Researcher: The target is a DUF192 domain-containing protein from Roseobacteraceae.

Target sequence: MTVTGEWGQARFHVQVADDNAERGRGLMFVEEMPTMAGMLFVYEAPQRASFWMANTLIPLDMIFAAPDGTVTRVHHEAIPHDRTPIDGGDNVRYVLEINGGLAAQLGISEGDVLQHPAIGPDPALPCR

Starting minibinder: DDKYIDFDFYNGKGEIRLSLYDKREQKITPLFRAKSEEEVIKFLEENGYSKYIDEFKEEVELFKKYFQ

Co-folded model of the target and the binder:
């Protein structure tokens, strides 16, 4: 999948979590992952997103996106093992989790656009 | 090269989904939904995508190493 902003583009290699069990597990128990690896969380409908770091061993960046794939919030460097809920805000249908600190390093911010086949039907960058 | 294949792992569905990304056109084309690694390799061989097989095998090994 691709994230696009004024800074350019970045390609991520993702697992897709598109049901309650896969989303609930997330990246729990992962001890490390490749720099450009991540997980794309897909919800059936837009909702207020709440995430945590229970059983999560590495720092993560959480990139929250609207139904069209537009980034609405970035939570930087979520703390391993922290059970405090992280508020992703309203109207979230997709969440990209990547290695902690990488979003800041690349310049990923609100208004950037996610591209993936699961994003639609009306993506901000169409998948034609 | 301006094109590549994305391999998406849908573990909850037991699927690997393939898409062709055209970087220049910013266009994603769904290609195939496989139920196994062997089905992915067969698809790539039979459809003129043999050059992506080594990348696929590498991604599978990284997936197995980091995401058990």
């Amino acid at each position: 999948m691709t994230v696009t902003g004024e800074w350019g583009q970045a390609r991520f290699h993702v697992q897709v979590a598109d049901d309650n069990a896969e989303r609930g597990r997330g990246l729990m128990f992962v001890e490390e992952m490749p720099t450009m690896a991540g997980m794309l969380f897909v919800y059936e409908a837009p909702q207020r997103a709440s995430f945590w770091m229970a059983n999560t061993l590495i720092p993560l960046d959480m990139i929250f996106a609207a139904p069209d794939g537009t980034v609405t919030r970035v939570h930087h460097e979520a703390i391993p093992h922290d059970r405090t809920p992280i508020d992703g805000g309203d109207n979230v249908r997709y969440v990209l989790e990547i290695n902690g600190g990488l979003a800041a390093q690349l310049g990923i911010s609100e208004g950037d656009v996610l591209q993936h086949p699961a994003i639609g039907p009306d993506p901000a960058l169409p998948c034609r | 090269d301006d094109k590549y294949i994305d391999f998406d792992f849908y573990n909850g569905k037991g699927e690997i989904r393939l898409s062709l990304y055209d970087k220049r056109e910013q266009k994603i084309t769904p290609l195939f939904r496989a139920k196994s690694e062997e089905e992915v390799i067969k698809f790539l061989e039979e459809n003129g995508y043999s050059k992506y097989i080594d990348e696929f095998k590498e991604e599978v090994e990284l997936f197995k190493k980091y995401f058990q």

Modeller: All structures and binding effects here are computed, and would need confirming by experiment.

Researcher: In the first trial, does binding survive the binder swaps p.Phe9Glu and p.Gln68Ile intact?

Modeller: No, it is predicted to weaken sharply, so the starting design remains the parent sequence. Binder Phe9, on strand 1, rests against target Gln15 and shares a backbone hydrogen bond with target Val16. The binder's terminal Gln68 only grazes target Arg25. The variant cannot be placed reliably. Trading a packed ring for a charge may be responsible, though neither swap is isolated.

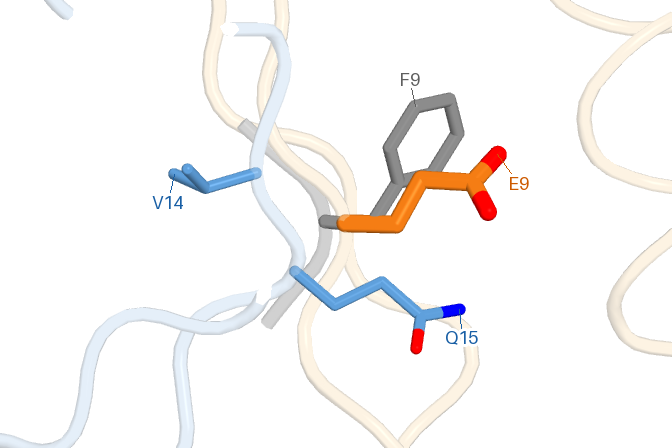
The p.Phe9Glu swap beside target Val14 and Gln15, with the old side chain gray, the new one orange and target residues blue. Dashes in these pictures mark polar contacts in a single prediction; only those that persist from model to model count as bonds in the text.

Researcher: With p.Asp8Gln and p.Lys23Ala, is binding tightened or loosened?

Modeller: Greatly loosened, by the look of the prediction, and neither swap is kept. On binder strand 1, Asp8 touches and hydrogen-bonds to target His116, while binder loop residue Lys23 just brushes target Gln9. No convincing complex emerges afterwards. Glutamine, longer and uncharged, may fit the histidine poorly.

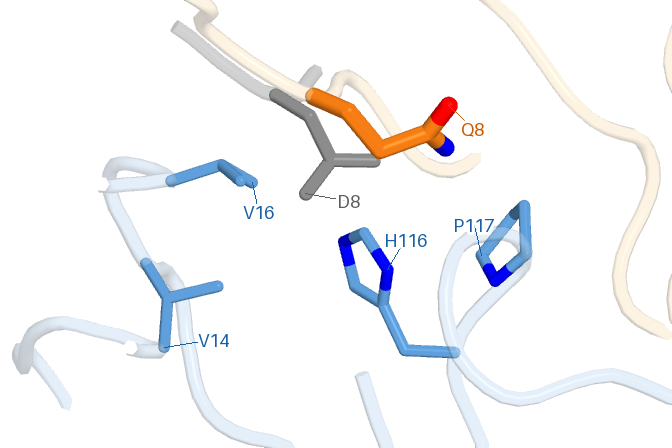
The p.Asp8Gln swap near target Val14, Val16, His116 and Pro117.

Researcher: Which direction does binding move with p.Tyr10Asn and p.Tyr66His?

Modeller: Steeply downward in the prediction, so the parent sequence stands. Binder Tyr10, on strand 1, lies against target Val16 and Asp18. Binder Tyr66, on helix 2, covers target Glu32, Met33 and Pro34. The new contacts are uncertain, but both replacements are smaller and probably offer less packing surface.

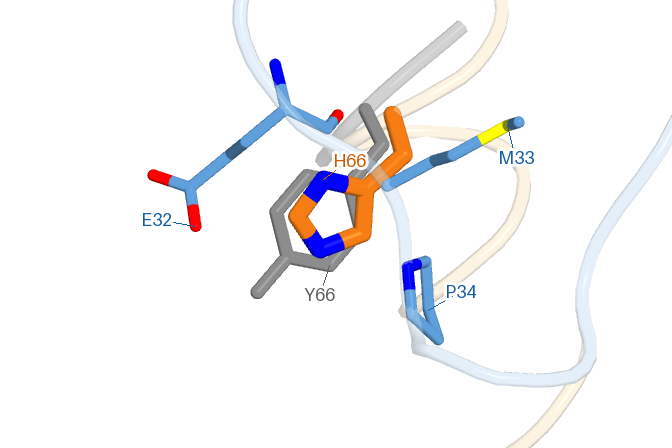
The p.Tyr66His swap, laid onto the parent's pose, by target Glu32, Met33 and Pro34.

Researcher: How do p.Thr29Ser and p.Phe63Tyr alter the way the binder recognises the target?

Modeller: Predicted recognition improves, and both swaps enter the parent sequence. On binder strand 3, Thr29 grazes target Cys127, whereas Ser29 makes no steady contact. On binder helix 2, Tyr63 leans on target Gln15 as phenylalanine does. Its hydroxyl may suit that polar neighbour, but the contacts don't explain the gain. The binder even loses Tyr4's hydrogen bond to target Thr2, Lys27's packing against target Arg128 and Ile28's backbone bond to target Cys127.

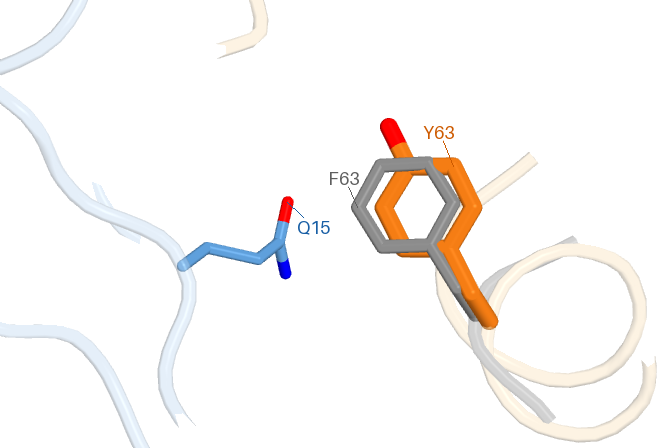
The p.Phe63Tyr swap beside target Gln15.

Researcher: I'm deciding whether to order the variant with p.Asp1Glu and p.Asn11Glu. Does it bind better or worse than the parent sequence?

Modeller: Worse; predicted binding drops heavily, and both swaps are discarded. Binder Asp1 has no steady partner on the target, but binder loop residue Asn11 hydrogen-bonds to target Gln15. The variant has no dependable placement, perhaps because glutamate adds length and charge while lacking asparagine's side-chain hydrogen-bond donor.

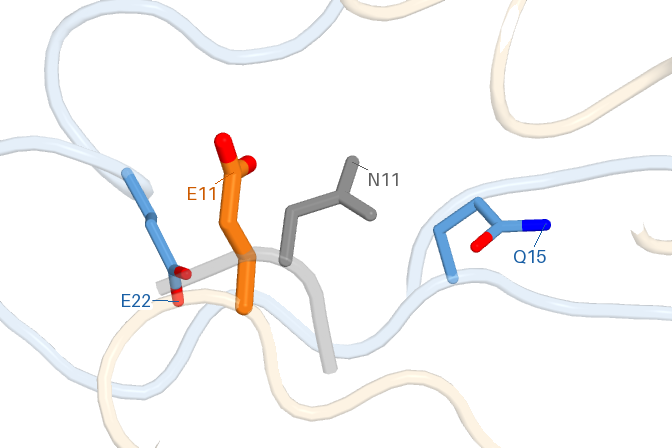
The p.Asn11Glu swap near target Gln15 and Glu22.

Researcher: Does binding survive p.Asp6Gly and p.Glu59Asn intact?

Modeller: No, it is expected to weaken severely, so neither stays. On binder strand 1, Asp6 forms a salt bridge with target Arg11 and hydrogen-bonds to target Met1's backbone. On binder helix 2, Glu59 touches and hydrogen-bonds to target His13. Removing both carboxylates may explain why no clear binding mode remains, and glycine could also loosen the strand.

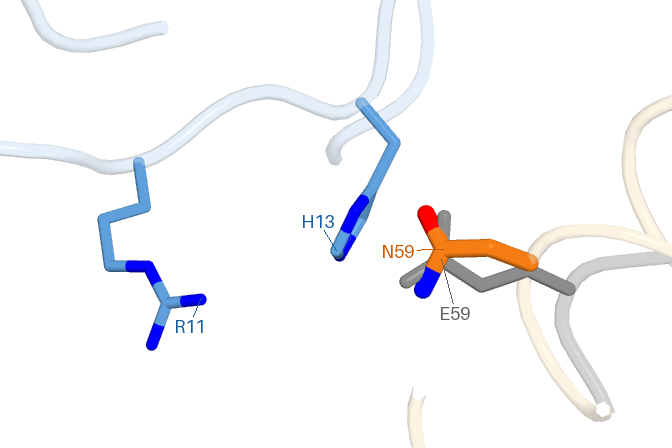
The p.Glu59Asn swap near target Arg11 and His13.

Researcher: With p.Asn11Ile and p.Gly12Ala, is binding tightened or loosened?

Modeller: Much loosened, as modelled, leaving the parent sequence unchanged. Isoleucine's side chain cannot reproduce binder Asn11's hydrogen bond to target Gln15. Binder Gly12 skims target Asp19 and Glu22, and alanine might restrict that loop's shape. Without a trustworthy complex, both explanations are tentative.

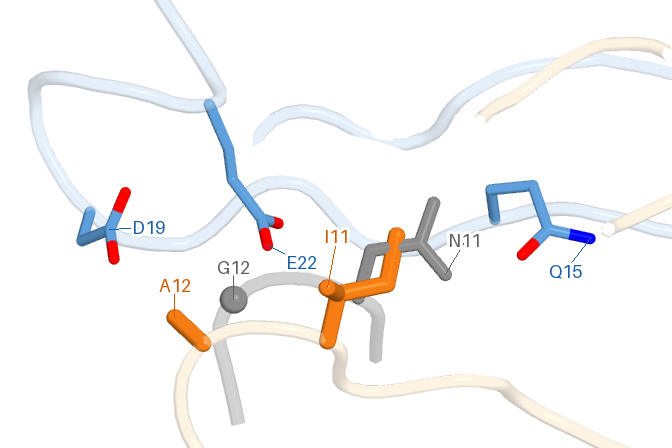
The p.Asn11Ile and p.Gly12Ala swaps near target Gln15, Asp19 and Glu22.

Researcher: Which direction does binding move with p.Asp6Asn and p.Gln26Leu?

Modeller: Far downward, as computed, and the pair is dropped. The variant's placement is unclear, but asparagine lacks the charge behind binder Asp6's salt bridge to target Arg11. Binder Gln26, on strand 3, hydrogen-bonds through its backbone to target Gln115, which leucine could in principle still do. That makes the lost charge the likelier cause.

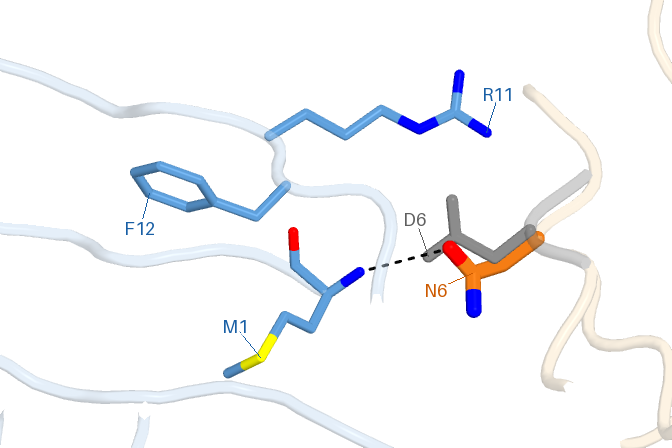
The p.Asp6Asn swap near target Met1, Arg11 and Phe12.

Researcher: How does p.Asp6Asn with p.Tyr66Lys alter recognition?

Modeller: Predicted recognition worsens greatly, so the parent sequence holds. No reliable arrangement appears. The binder again lacks Asp6's charge opposite target Arg11, and flexible lysine is probably a poor substitute for a flat ring over target Glu32, Met33 and Pro34, despite the nearby acid.

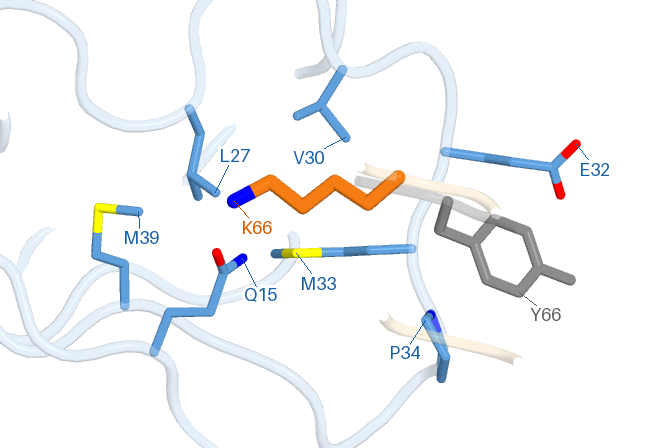
The p.Tyr66Lys swap, laid onto the parent's pose, near target Glu32, Met33 and Pro34.

Researcher: If I order p.Asp6Asn with p.Tyr21Gln, should I expect better or worse binding?

Modeller: Expect much worse; neither carries forward. In the parent, binder Tyr21 on strand 2 sits against target Thr2 and hydrogen-bonds to target Gln9. The variant's contacts are unresolved. Binder Asn6 has now fared badly with different partners, suggesting the salt bridge matters, though that swap has not appeared alone.

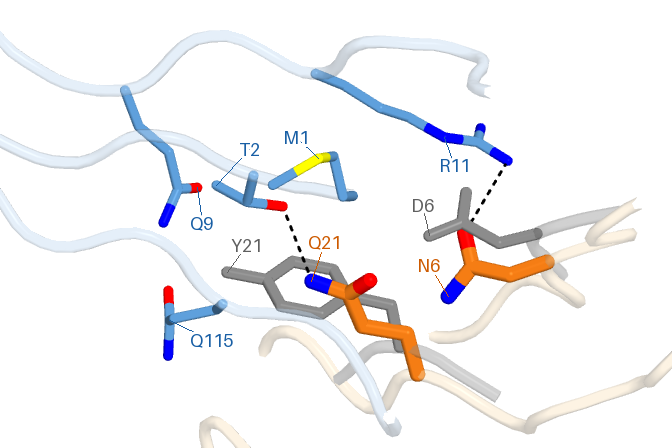
The p.Asp6Asn and p.Tyr21Gln swaps near target Met1, Thr2, Gln9 and Arg11.

Researcher: Does binding survive p.Asp8His and p.Gly12Tyr intact?

Modeller: No, modelled binding weakens drastically, and both are set aside. The binder gives up the carboxylate facing target His116, and gains a bulky ring where its loop just reaches target Asp19 and Glu22. A poorer polar match or crowding could each explain the lack of a well-defined complex.

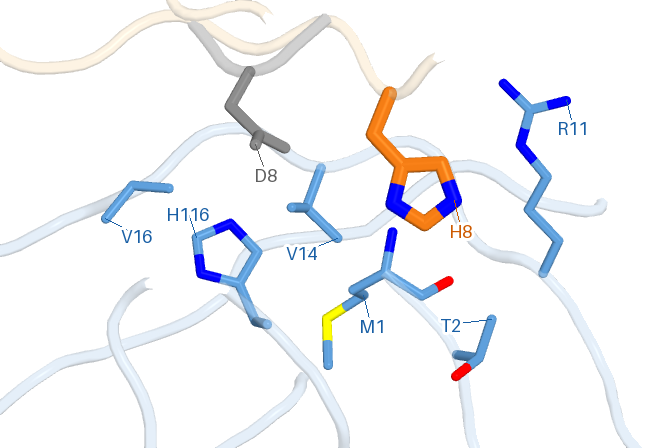
The p.Asp8His swap, laid onto the parent's pose, near target Val14, Val16 and His116.

Researcher: With p.Tyr63Glu and p.Phe67Tyr, is binding tightened or loosened?

Modeller: Loosened a great deal, by the prediction, so the parent sequence stays. On binder helix 2, both rings meet target Gln15, and Phe67 also nestles against target Val30 and Met33. The new geometry is uncertain. Glutamate removes an aromatic face, while the added hydroxyl may be costly beside those hydrophobic side chains.

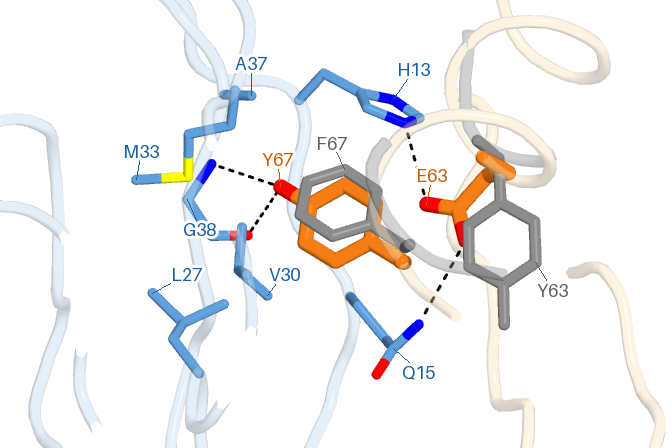
The p.Phe67Tyr and p.Tyr63Glu swaps near target Gln15, Val30 and Met33.

Researcher: Which direction does binding move with p.Tyr21Asn and p.Glu55Tyr?

Modeller: Sharply downward in the prediction; neither is retained. Binder Glu55, on helix 2, forms another salt bridge with target Arg11, which tyrosine cannot replace. Binder Asn21 may also fall short of target Thr2 and Gln9. The variant has no credible placement, and either swap could contribute.

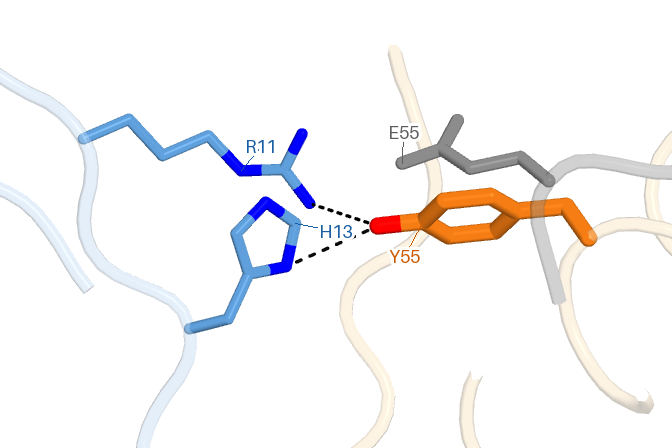
The p.Glu55Tyr swap near target Arg11 and His13.

Researcher: How do p.Glu59Asn and p.Tyr63Phe alter recognition?

Modeller: Computed recognition becomes far worse, so the parent sequence is kept. The complex is poorly defined. Binder Phe63 already packs against target Gln15 in the starting design, so suspicion falls on binder Asn59, perhaps too short to maintain glutamate's hydrogen bond to target His13.

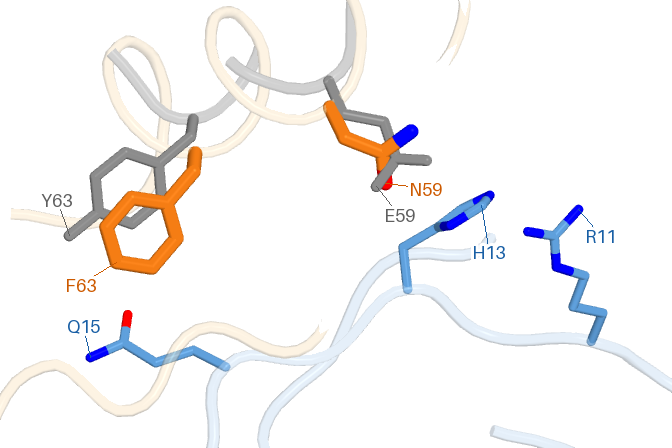
The p.Tyr63Phe and p.Glu59Asn swaps near target Arg11, His13 and Gln15.

Researcher: I'm considering ordering p.Glu55Trp with p.Leu62Phe. Does that bind better or worse than the parent sequence?

Modeller: Worse; predicted binding falls steeply, and both are rejected. Tryptophan cannot preserve binder Glu55's salt bridge to target Arg11. Further along binder helix 2, Leu62 fits against target Pro34, where phenylalanine may be too bulky. The new contacts cannot be assigned reliably.

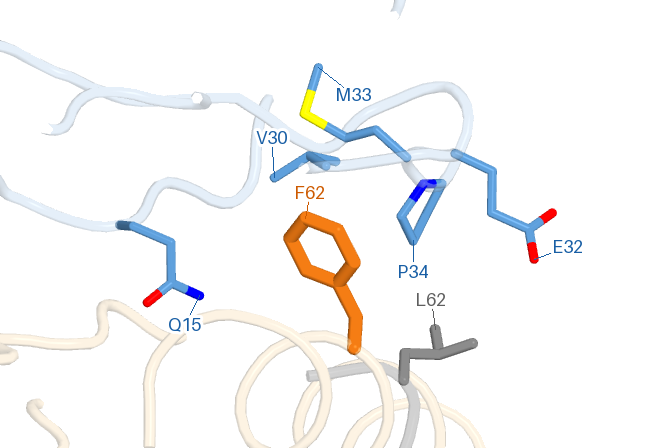
The p.Leu62Phe swap near target Glu32, Met33 and Pro34.

Researcher: Does binding survive p.Lys13His and p.Tyr21His intact?

Modeller: Yes, and it is predicted to improve, so both join the parent sequence. In the binder loop, Lys13's salt bridge to target Asp18 becomes a hydrogen bond from His13. Binder His21 has no steady contact, giving up target Thr2 and Gln9, and binder Ile28 no longer rests on target His116. These contacts don't explain the gain, but they suggest that the earlier losses involving binder Tyr21 may owe more to the accompanying swaps.

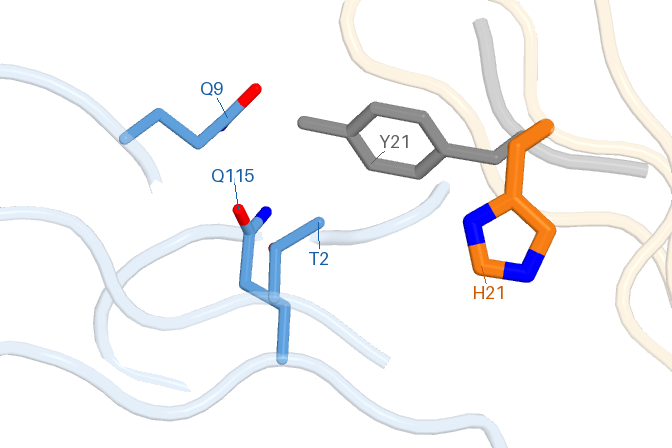
The p.Tyr21His swap near target Thr2, Gln9 and Gln115.

Researcher: Which design is best overall?

Modeller: The one carrying p.Lys13His, p.Tyr21His, p.Thr29Ser and p.Phe63Tyr. It is predicted to bind far better than the start, with a confidently modelled interface.

Final sequence: DDKYIDFDFYNGHGEIRLSLHDKREQKISPLFRAKSEEEVIKFLEENGYSKYIDEFKEEVELYKKYFQ

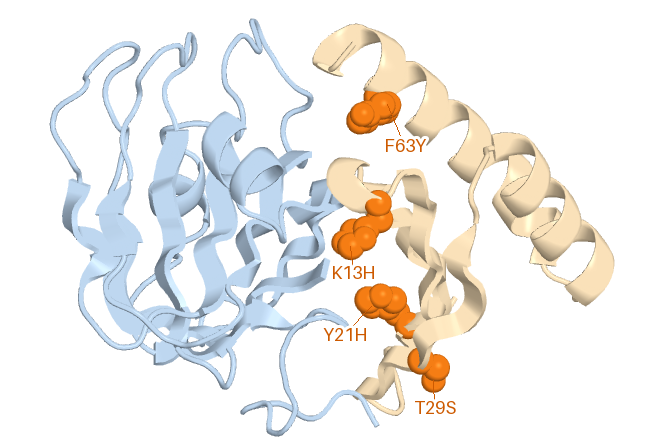
The final complex, with the target pale blue, the binder pale orange and side chains that differ from the start as orange spheres.

Researcher: What does this target want from a binder?

Modeller: Every trial pairs its swaps, so individual preferences are inferred. The predictions favor acidic binder residues at 6 and 55 facing target Arg11, and aspartate at 8 facing target His116. They favor aromatic rings at binder 9 and 10 along target Gln15, Val16 and Asp18, followed by a binder loop with hydrogen-bonding Asn11 and His13 around a small Gly12.

On binder helix 2, they favor Leu62 and aromatic Tyr63, Tyr66 and Phe67, which together cover target Gln15 and the patch around target Met33 and Pro34. Binder Glu59 also looks worth keeping, although it is not among the final design's main contacts. Binder Ile28 adds packing around target Pro117 but is untested, while binder positions 21 and 29 seem to need no steady contact. The predictions argue against neutralising the acids, replacing packed rings with smaller polar or charged side chains, and adding bulk at binder 12 or 62.